A protein surface made of helices, with exposed methionine, valine and leucine side chains and charged groups at its margins, poses a problem of both burial and fit. A binder has to shield the nonpolar atoms from water while leaving the charges with solvent or a partner. The target here was an ImmA/IrrE family metallo-endopeptidase from Glutamicibacter, and the binder was a 70-residue minibinder. Nothing was measured: every contact and outcome was inferred from predicted structures.

Target sequence: MATTKLRTNLEQVAQRLGVRVRTAPTPGDLWGIYDKRYKLITIKPGLGRAQYRSTLAHELGHAYYGHTGHHPKTERLADKWAAGKLLNFDDVLHHAKGTIDTGDLAAQLEVMPWVLETYVRTLNAGQVVEMMNELTEIYA

Starting binder sequence: RRKKKRKKDERRRDKLEELIDLFLENMEDKLEEVEEDNEDDDEDDDEEAEEKTEELIEALDALRRLRERL

The two are predicted to dock like this:
């Protein structure tokens, strides 16, 4: 149903990538882990909605790129991928017109703050100027 | 002596100034990254780097003008 799909459905993304997602204990302090051999994402239980969405999107980023192991570059790629899947320019700008507090904005977008921070850093120059022009007109 | 009229308006302007300053820093960092990464092995990167540099400079100018209006 087109009208029921107003934001990214991470379960559909997992299905398109051929990746299974389960909730189960993870090693150590990990919130999520992607196992390329089994195409399996495991997310720890007990996460809140923003935590779950952000963690799952990050692991799906690893699945999208086919990452194995844990490296700073692949982590940054997964983070950037997750931010792009979870957020888009129009939604961020829309909610920013109601608050420019980063914590409130991330909460309204149902993502962890790091997702919003990543997204903002990936905006191109034209998007930044457009966003700041519009926010200045509202908040100045 | 200067009188404050509204604390909420002042806080809102301060937040907006902080956001502009954050984007200025981000744009300056990106410009430095383009200059540092210009040794990349792809010749298409050179044309993209020049276009990115122009866009970043234009954005910096626009943000600085917004900052001065505040």
């Amino acid at each position: 149903m087109a009208t029921t799909k107003l934001r990214t459905n991470l379960e559909q993304v997992a299905q398109r990538l051929g990746v299974r997602v389960r909730t189960a204990p993870t090693p150590g302090d990990l919130w999520g882990i992607y196992d390329k051999r089994y195409k399996l994402i495991t997310i720890k239980p007990g996460l809140g909605r923003a935590q779950y969405r952000s963690t799952l999107a990050h692991e799906l980023g690893h699945a999208y790129y086919g990452h194995t192991g844990h490296h700073p570059k692949t982590e940054r790629l997964a983070d950037k991928w997750a931010a792009g899947k979870l957020l888009n320019f129009d939604d961020v700008l829309h909610h920013a017109k109601g608050t420019i507090d980063t914590g409130d904005l991330a909460a309204q977008l149902e993502v962890m703050p790091w997702v919003l921070e990543t997204y903002v850093r990936t905006l191109n120059a034209g998007q930044v100027v457009e966003m700041m022009n519009e926010l200045t007109e509202i908040y100045a | 002596r200067r009188k404050k009229k509204r604390k909420k308006d002042e806080r809102r302007r301060d937040k907006l100034e902080e956001l502009i300053d954050l984007f200025l820093e981000n744009m300056e960092d990106k410009l430095e990254e383009v200059e540092e990464d210009n040794e990349d092995d792809d010749e298409d990167d050179d044309e993209e780097a020049e276009e990115k540099t122009e866009e970043l400079i234009e954005a910096l100018d626009a943000l600085r003008r917004l900052r001065e209006r505040l």

In the starting model, the binder's first helix laid Leu16 against the target's Leu135, Thr136, Tyr139 and Ala140, and Phe23 against its Val120, Leu123, Val128 and Met132. Binder Lys15 formed a salt bridge with target Asp101, while binder Asn26 and Lys30 hydrogen-bonded to target Arg121. The second helix contributed Ala59, Ala62, Leu63 and Leu66, followed by the terminal Leu70. Every mutation was made in the binder, on the running best, and judged against it.

Round 1 changed leucine 66 to serine and leucine 70 to valine, a pair expected to make little difference. Leu66 had rested on the target's Met132, Asn133 and Thr136, whereas serine only grazed Met132 and Thr136. The shorter valine lost Leu70's hold on target Ala140. Either both mutations were harmless or their effects cancelled, and this round alone could not say which. The starting design remained the running best.

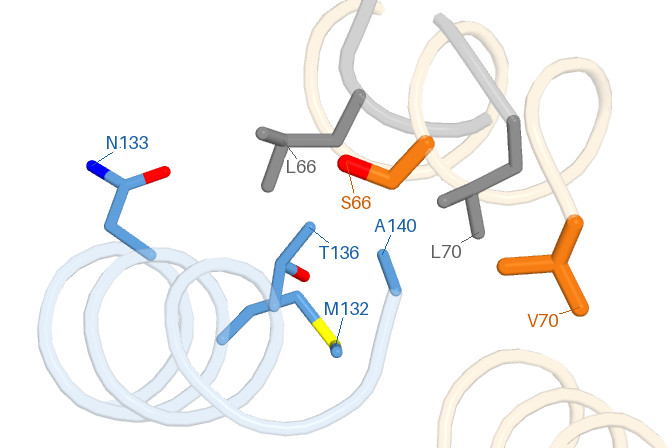
Leucine 66 to serine and leucine 70 to valine near target Met132, Asn133, Thr136 and Ala140, with old side chains in gray, new ones in orange and target residues in blue. Each close-up shows one of several predicted models, with close polar atoms joined by dashes; only those that persist from model to model count as bonds in the text.

In round 2, leucine 66 to serine on its own was expected to help, and it became the running best. Serine kept the contact with target Met132 but gave up Asn133 and Thr136, and binder Leu19 and Ile20 also came away from Met132. Lost contacts do not readily explain a gain, though a small side chain may have sat more easily beside those polar target residues. Comparison with round 1 suggested that Val70 had offset the benefit.

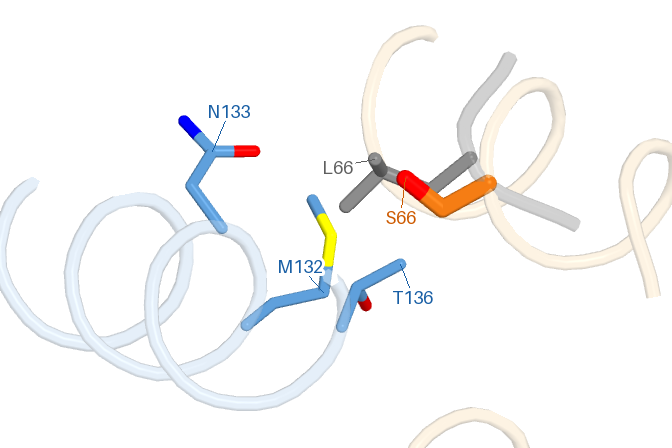
Leucine 66 to serine beside target Met132, Asn133 and Thr136.

Round 3 took lysine 30 to tryptophan, which was expected to hurt badly. The lysine had donated a hydrogen bond to the backbone of target Arg121, and with tryptophan the binder could no longer be placed with confidence. A large, rigid ring was probably a poor substitute for a slender, flexible chain at this edge of the site.

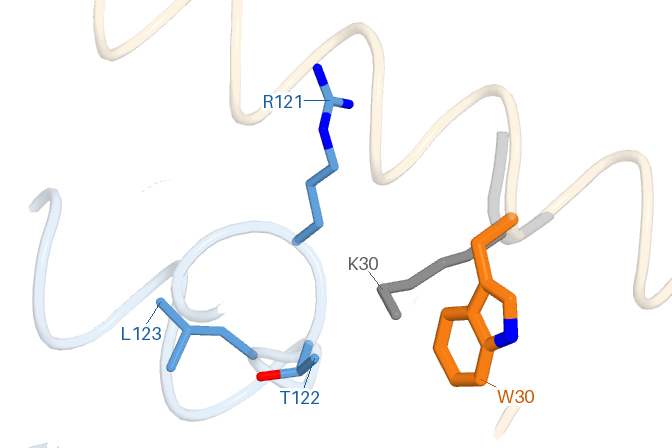
Lysine 30 to tryptophan, laid onto the earlier design's pose, with target Arg121, Thr122 and Leu123.

Glutamate 17 to arginine, in round 4, was expected to help and was carried forward with Ser66. Neither residue at this first-helix position made steady contact with the target. Elsewhere, binder Ile20 regained target Met132 as Phe23 left it. The charge reversal may have acted through the binder's own helix or through longer-range electrostatics, but the contacts did not reveal a cause.

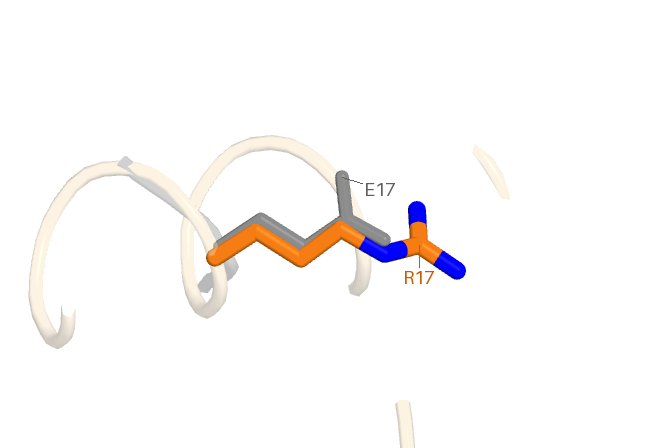
Glutamate 17 to arginine, with no target residue close enough to be drawn.

Round 5 replaced leucine 56 with phenylalanine and was expected to hurt a great deal. This second-helix leucine had only brushed target Ala125, and the ring settled against it. Binder Phe23 and Lys30 also gained contacts, but Met27 lost target Val128. The extra bulk may have disturbed how the two binder helices sat together on the site.

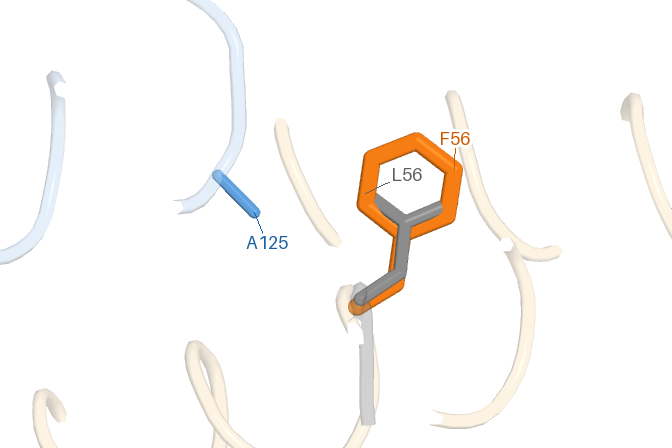
Leucine 56 to phenylalanine next to target Ala125.

In round 6, leucine 70 to glutamine was expected to hurt severely. Leucine had lain against target Ala140, while glutamine merely skimmed Thr136 and Ala140, and Phe23 replaced Ile20 on target Met132. An amide is a poor partner for an alanine methyl group. Taken with the valine of round 1, this suggested that the terminal position needed both reach and nonpolar character.

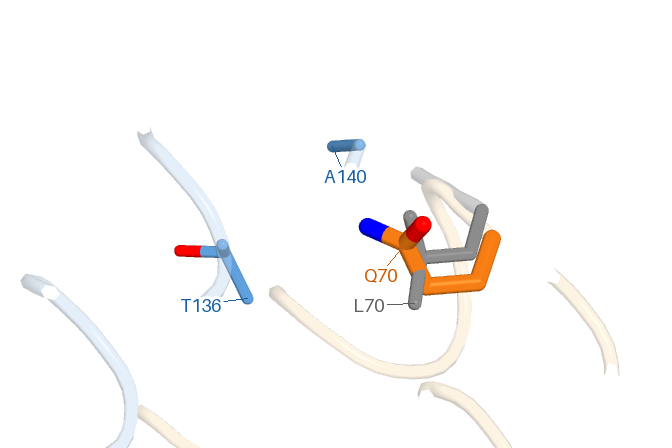
Leucine 70 to glutamine near target Thr136 and Ala140.

Round 7 combined arginine 13 to glutamate with serine 66 to alanine, and was expected neither to help nor to hurt. Arg13 had leaned on target Ala140, whereas glutamate made only glancing contact with Tyr139. Alanine met target Met132 just as serine had. Unless the two effects cancelled, small size mattered more at position 66 than the hydroxyl did. Neither mutation was kept.

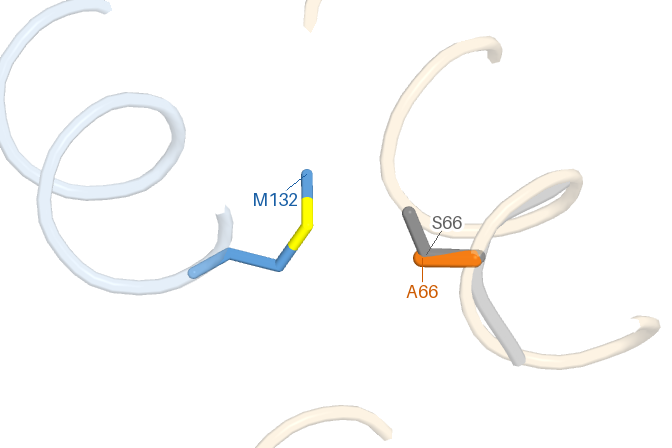
Serine 66 to alanine against target Met132.

Leucine 19 to phenylalanine, the mutation of round 8, was expected to hurt greatly. The leucine had scarcely reached target Leu135, while the ring engaged Ile100, Leu105, Met132 and Leu135. New polar contacts appeared too, including a salt bridge from binder Asp29 to target Arg121, but binder Met27 lost Ala125. The ring may have wedged the first helix out of its preferred seat. As in round 5, a longer contact list did not mean a better design.

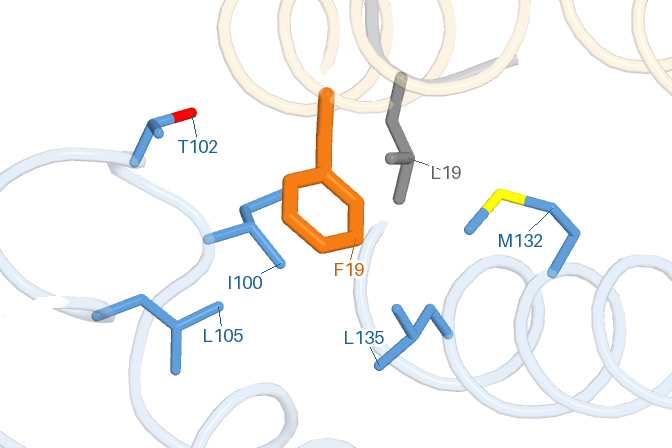
Leucine 19 to phenylalanine among target Ile100, Thr102, Leu105, Met132 and Leu135.

Round 9 changed asparagine 26 to alanine, which was expected to hurt. By then Asn26 lay against target Arg121, and alanine touched both Val120 and Arg121. Binder Leu19, Leu22 and Asp29 picked up contacts, while Met27 again lost target Ala125. Removing a polar group from beside the arginine may have been the cost, or the smaller residue may have let the helix settle differently.

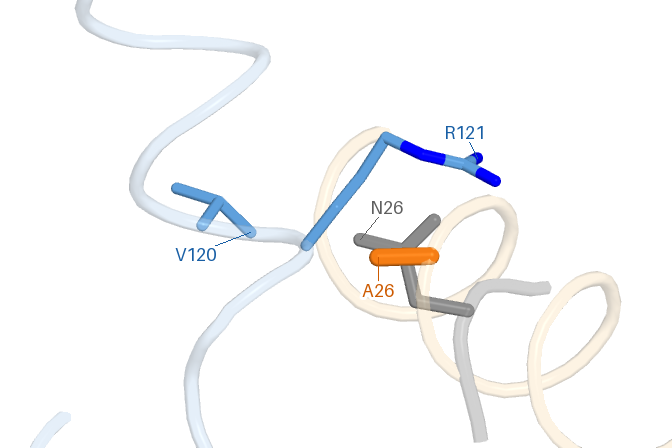
Asparagine 26 to alanine beside target Val120 and Arg121.

In round 10, alanine 59 to lysine was expected to hurt heavily. The alanine's methyl group had sat directly on target Ala125, and the lysine variant had no reliable predicted placement. Alanine facing alanine lets helices approach closely, which probably left no room for a long, charged side chain.

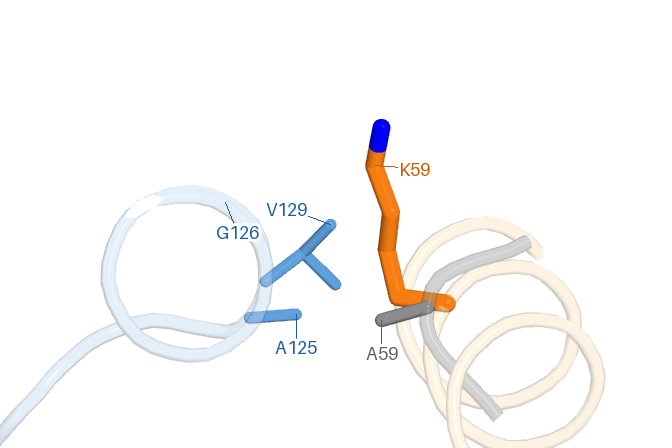
Alanine 59 to lysine with target Ala125, Gly126 and Val129.

Arginine 13 to lysine, in round 11, was expected to leave binding about the same and was not retained. Both residues rested on target Ala140, presumably through their methylene chains. The guanidinium group therefore seemed to have no special role here.

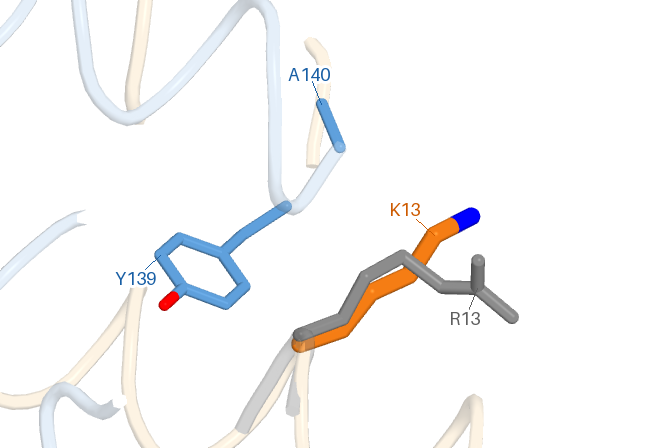
Arginine 13 to lysine near target Tyr139 and Ala140.

Round 12 paired leucine 22 to valine with asparagine 26 to threonine. Together they were expected to help, and both joined the running best. Leu22 had hardly touched target Val120, but valine lay against Arg121, and threonine preserved position 26's contact with that arginine. Binder Glu25 gained a salt bridge to it, although Leu16 lost target Ala140. The two compact, branched side chains may have cradled the arginine's stem while the carboxylate met its charge. Neither mutation could be credited separately.

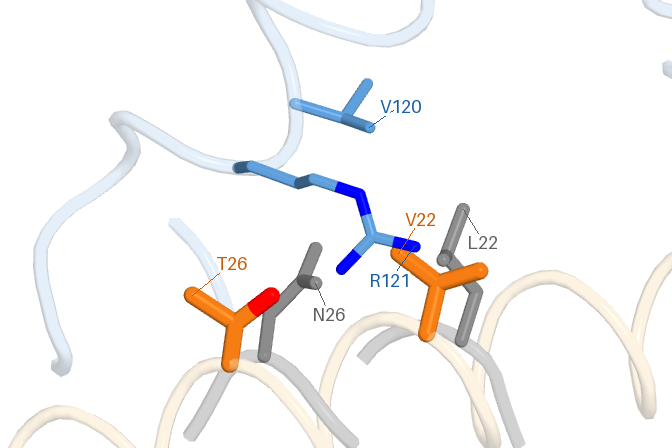
Leucine 22 to valine and asparagine 26 to threonine with target Val120 and Arg121.

Round 13 brought leucine 16 to glutamine and alanine 59 to valine, a combination expected to hurt badly. Leu16 had nestled among target Ile100, Leu135, Thr136 and Tyr139, and Ala59 against Ala125, but the variant yielded no trustworthy binding arrangement. Glutamine put an amide into a largely nonpolar patch, and valine added bulk to a close approach. Either could have been responsible.

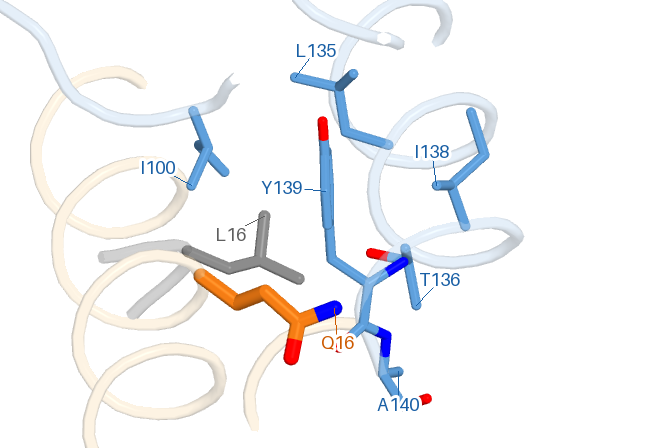
Leucine 16 to glutamine, laid onto the earlier design's pose, with target Ile100, Leu135, Thr136, Ile138, Tyr139 and Ala140.

In round 14, lysine 30 to arginine was expected to hurt. Lys30 now only brushed target Arg121, Thr122 and Leu123, whereas arginine hydrogen-bonded to the backbone of Arg121 and Leu123. Meanwhile, binder Met27 lost target Val128 and Ala59 lost Ala125. Accommodating the larger head group apparently sacrificed packing that was worth more than the hydrogen bonds.

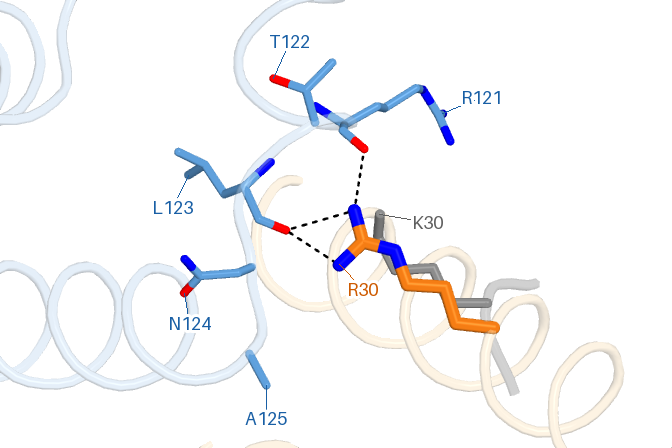
Lysine 30 to arginine along target Arg121, Thr122, Leu123, Asn124 and Ala125.

Round 15 changed arginine 12 to glutamine, with no real effect expected, and the running best stood. Glutamine kept the contact with target Tyr139 and added Ile100. A positive charge seemed unnecessary at this rim position.

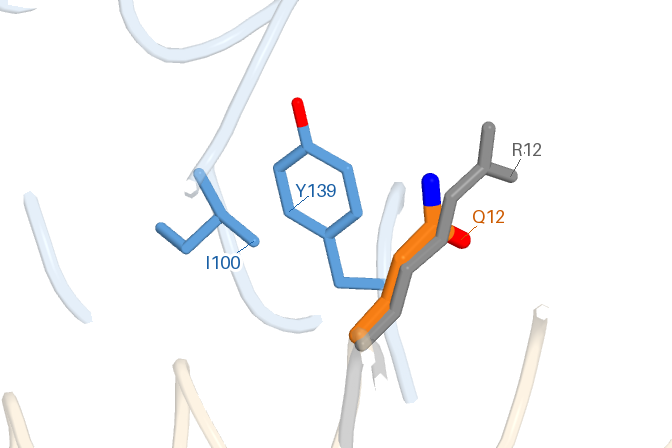
Arginine 12 to glutamine near target Ile100 and Tyr139.

Leucine 16 to methionine and lysine 30 to tyrosine, made together in round 16, were expected to hurt. Methionine kept target Leu135 and Tyr139 but traded Ile100 and Thr136 for Met132, while tyrosine lay against Arg121. The binder shifted, breaking its Lys15 salt bridge to target Asp101 and pulling Val22 from Arg121 and Phe23 from Val128, though other contacts formed. The blame could not be divided, but the result fitted the earlier trouble with bulk at position 30.

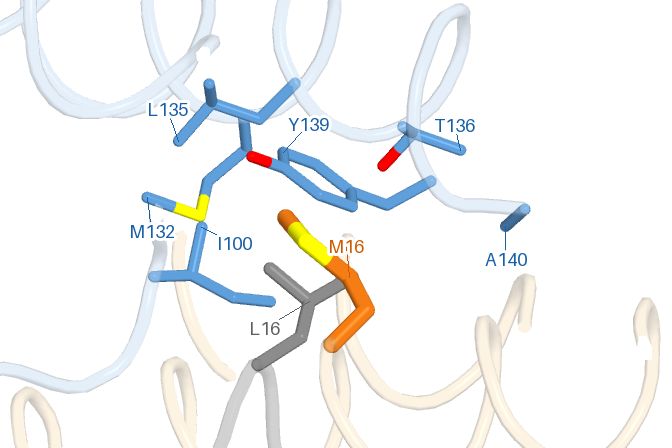
Leucine 16 to methionine among target Ile100, Met132, Leu135, Thr136, Tyr139 and Ala140.

In round 17, leucine 70 to glutamate was expected to hurt severely. Where leucine had covered target Ala140, glutamate left the prediction without a dependable complex. A carboxylate is costly to remove from water and offers little to a methyl group, in keeping with the glutamine result.

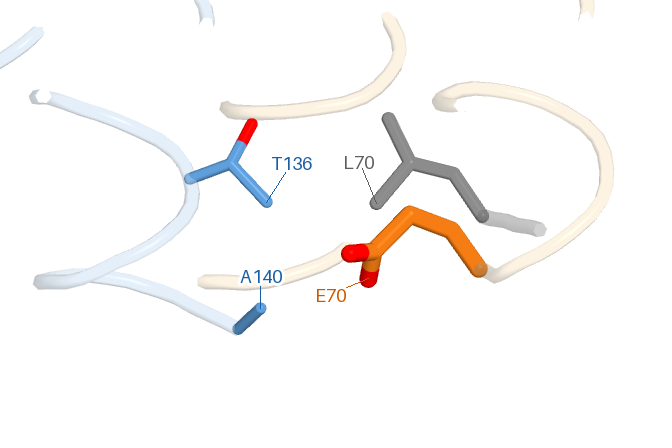
Leucine 70 to glutamate near target Thr136 and Ala140.

The best design overall came from round 12 and carried Arg17, Val22, Thr26 and Ser66. It was predicted to be far better than the start, with a confidently modelled interface.

Final binder sequence: RRKKKRKKDERRRDKLRELIDVFLETMEDKLEEVEEDNEDDDEDDDEEAEEKTEELIEALDALRRSRERL

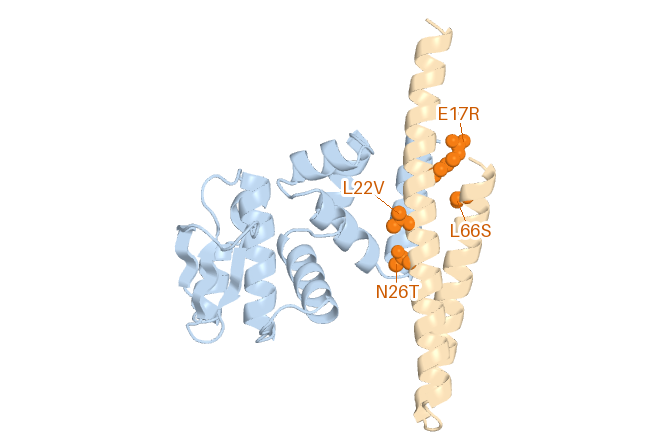
The whole final complex, with the target in pale blue, the binder in pale orange and side chains that differ from the start as orange spheres.

The predictions favored a nonpolar core of binder Leu16, Ile20, Phe23, Met27 and Leu63, spread over the target's surface from Leu123 to Tyr139, with Leu70 reaching Ala140. They favored small side chains at binder positions 59 and 66, facing target Ala125 and Met132. Around target Arg121, they preferred Val22 and Thr26 together, accompanied by the Glu25 salt bridge, while Lys15 paired with target Asp101 at the other margin. Arginine was preferred to glutamate at position 17, away from the interface, and positions 12 and 13 appeared tolerant. The changes they disfavored were phenylalanine at 19 or 56, bulkier replacements for Lys30, lysine at 59, alanine at 26 and a polar or shorter residue at 70. Replacing Leu16 also looked risky, although it was never changed alone. Added contacts were a poor guide, and often came at the expense of existing packing on target Ala125 and Val128.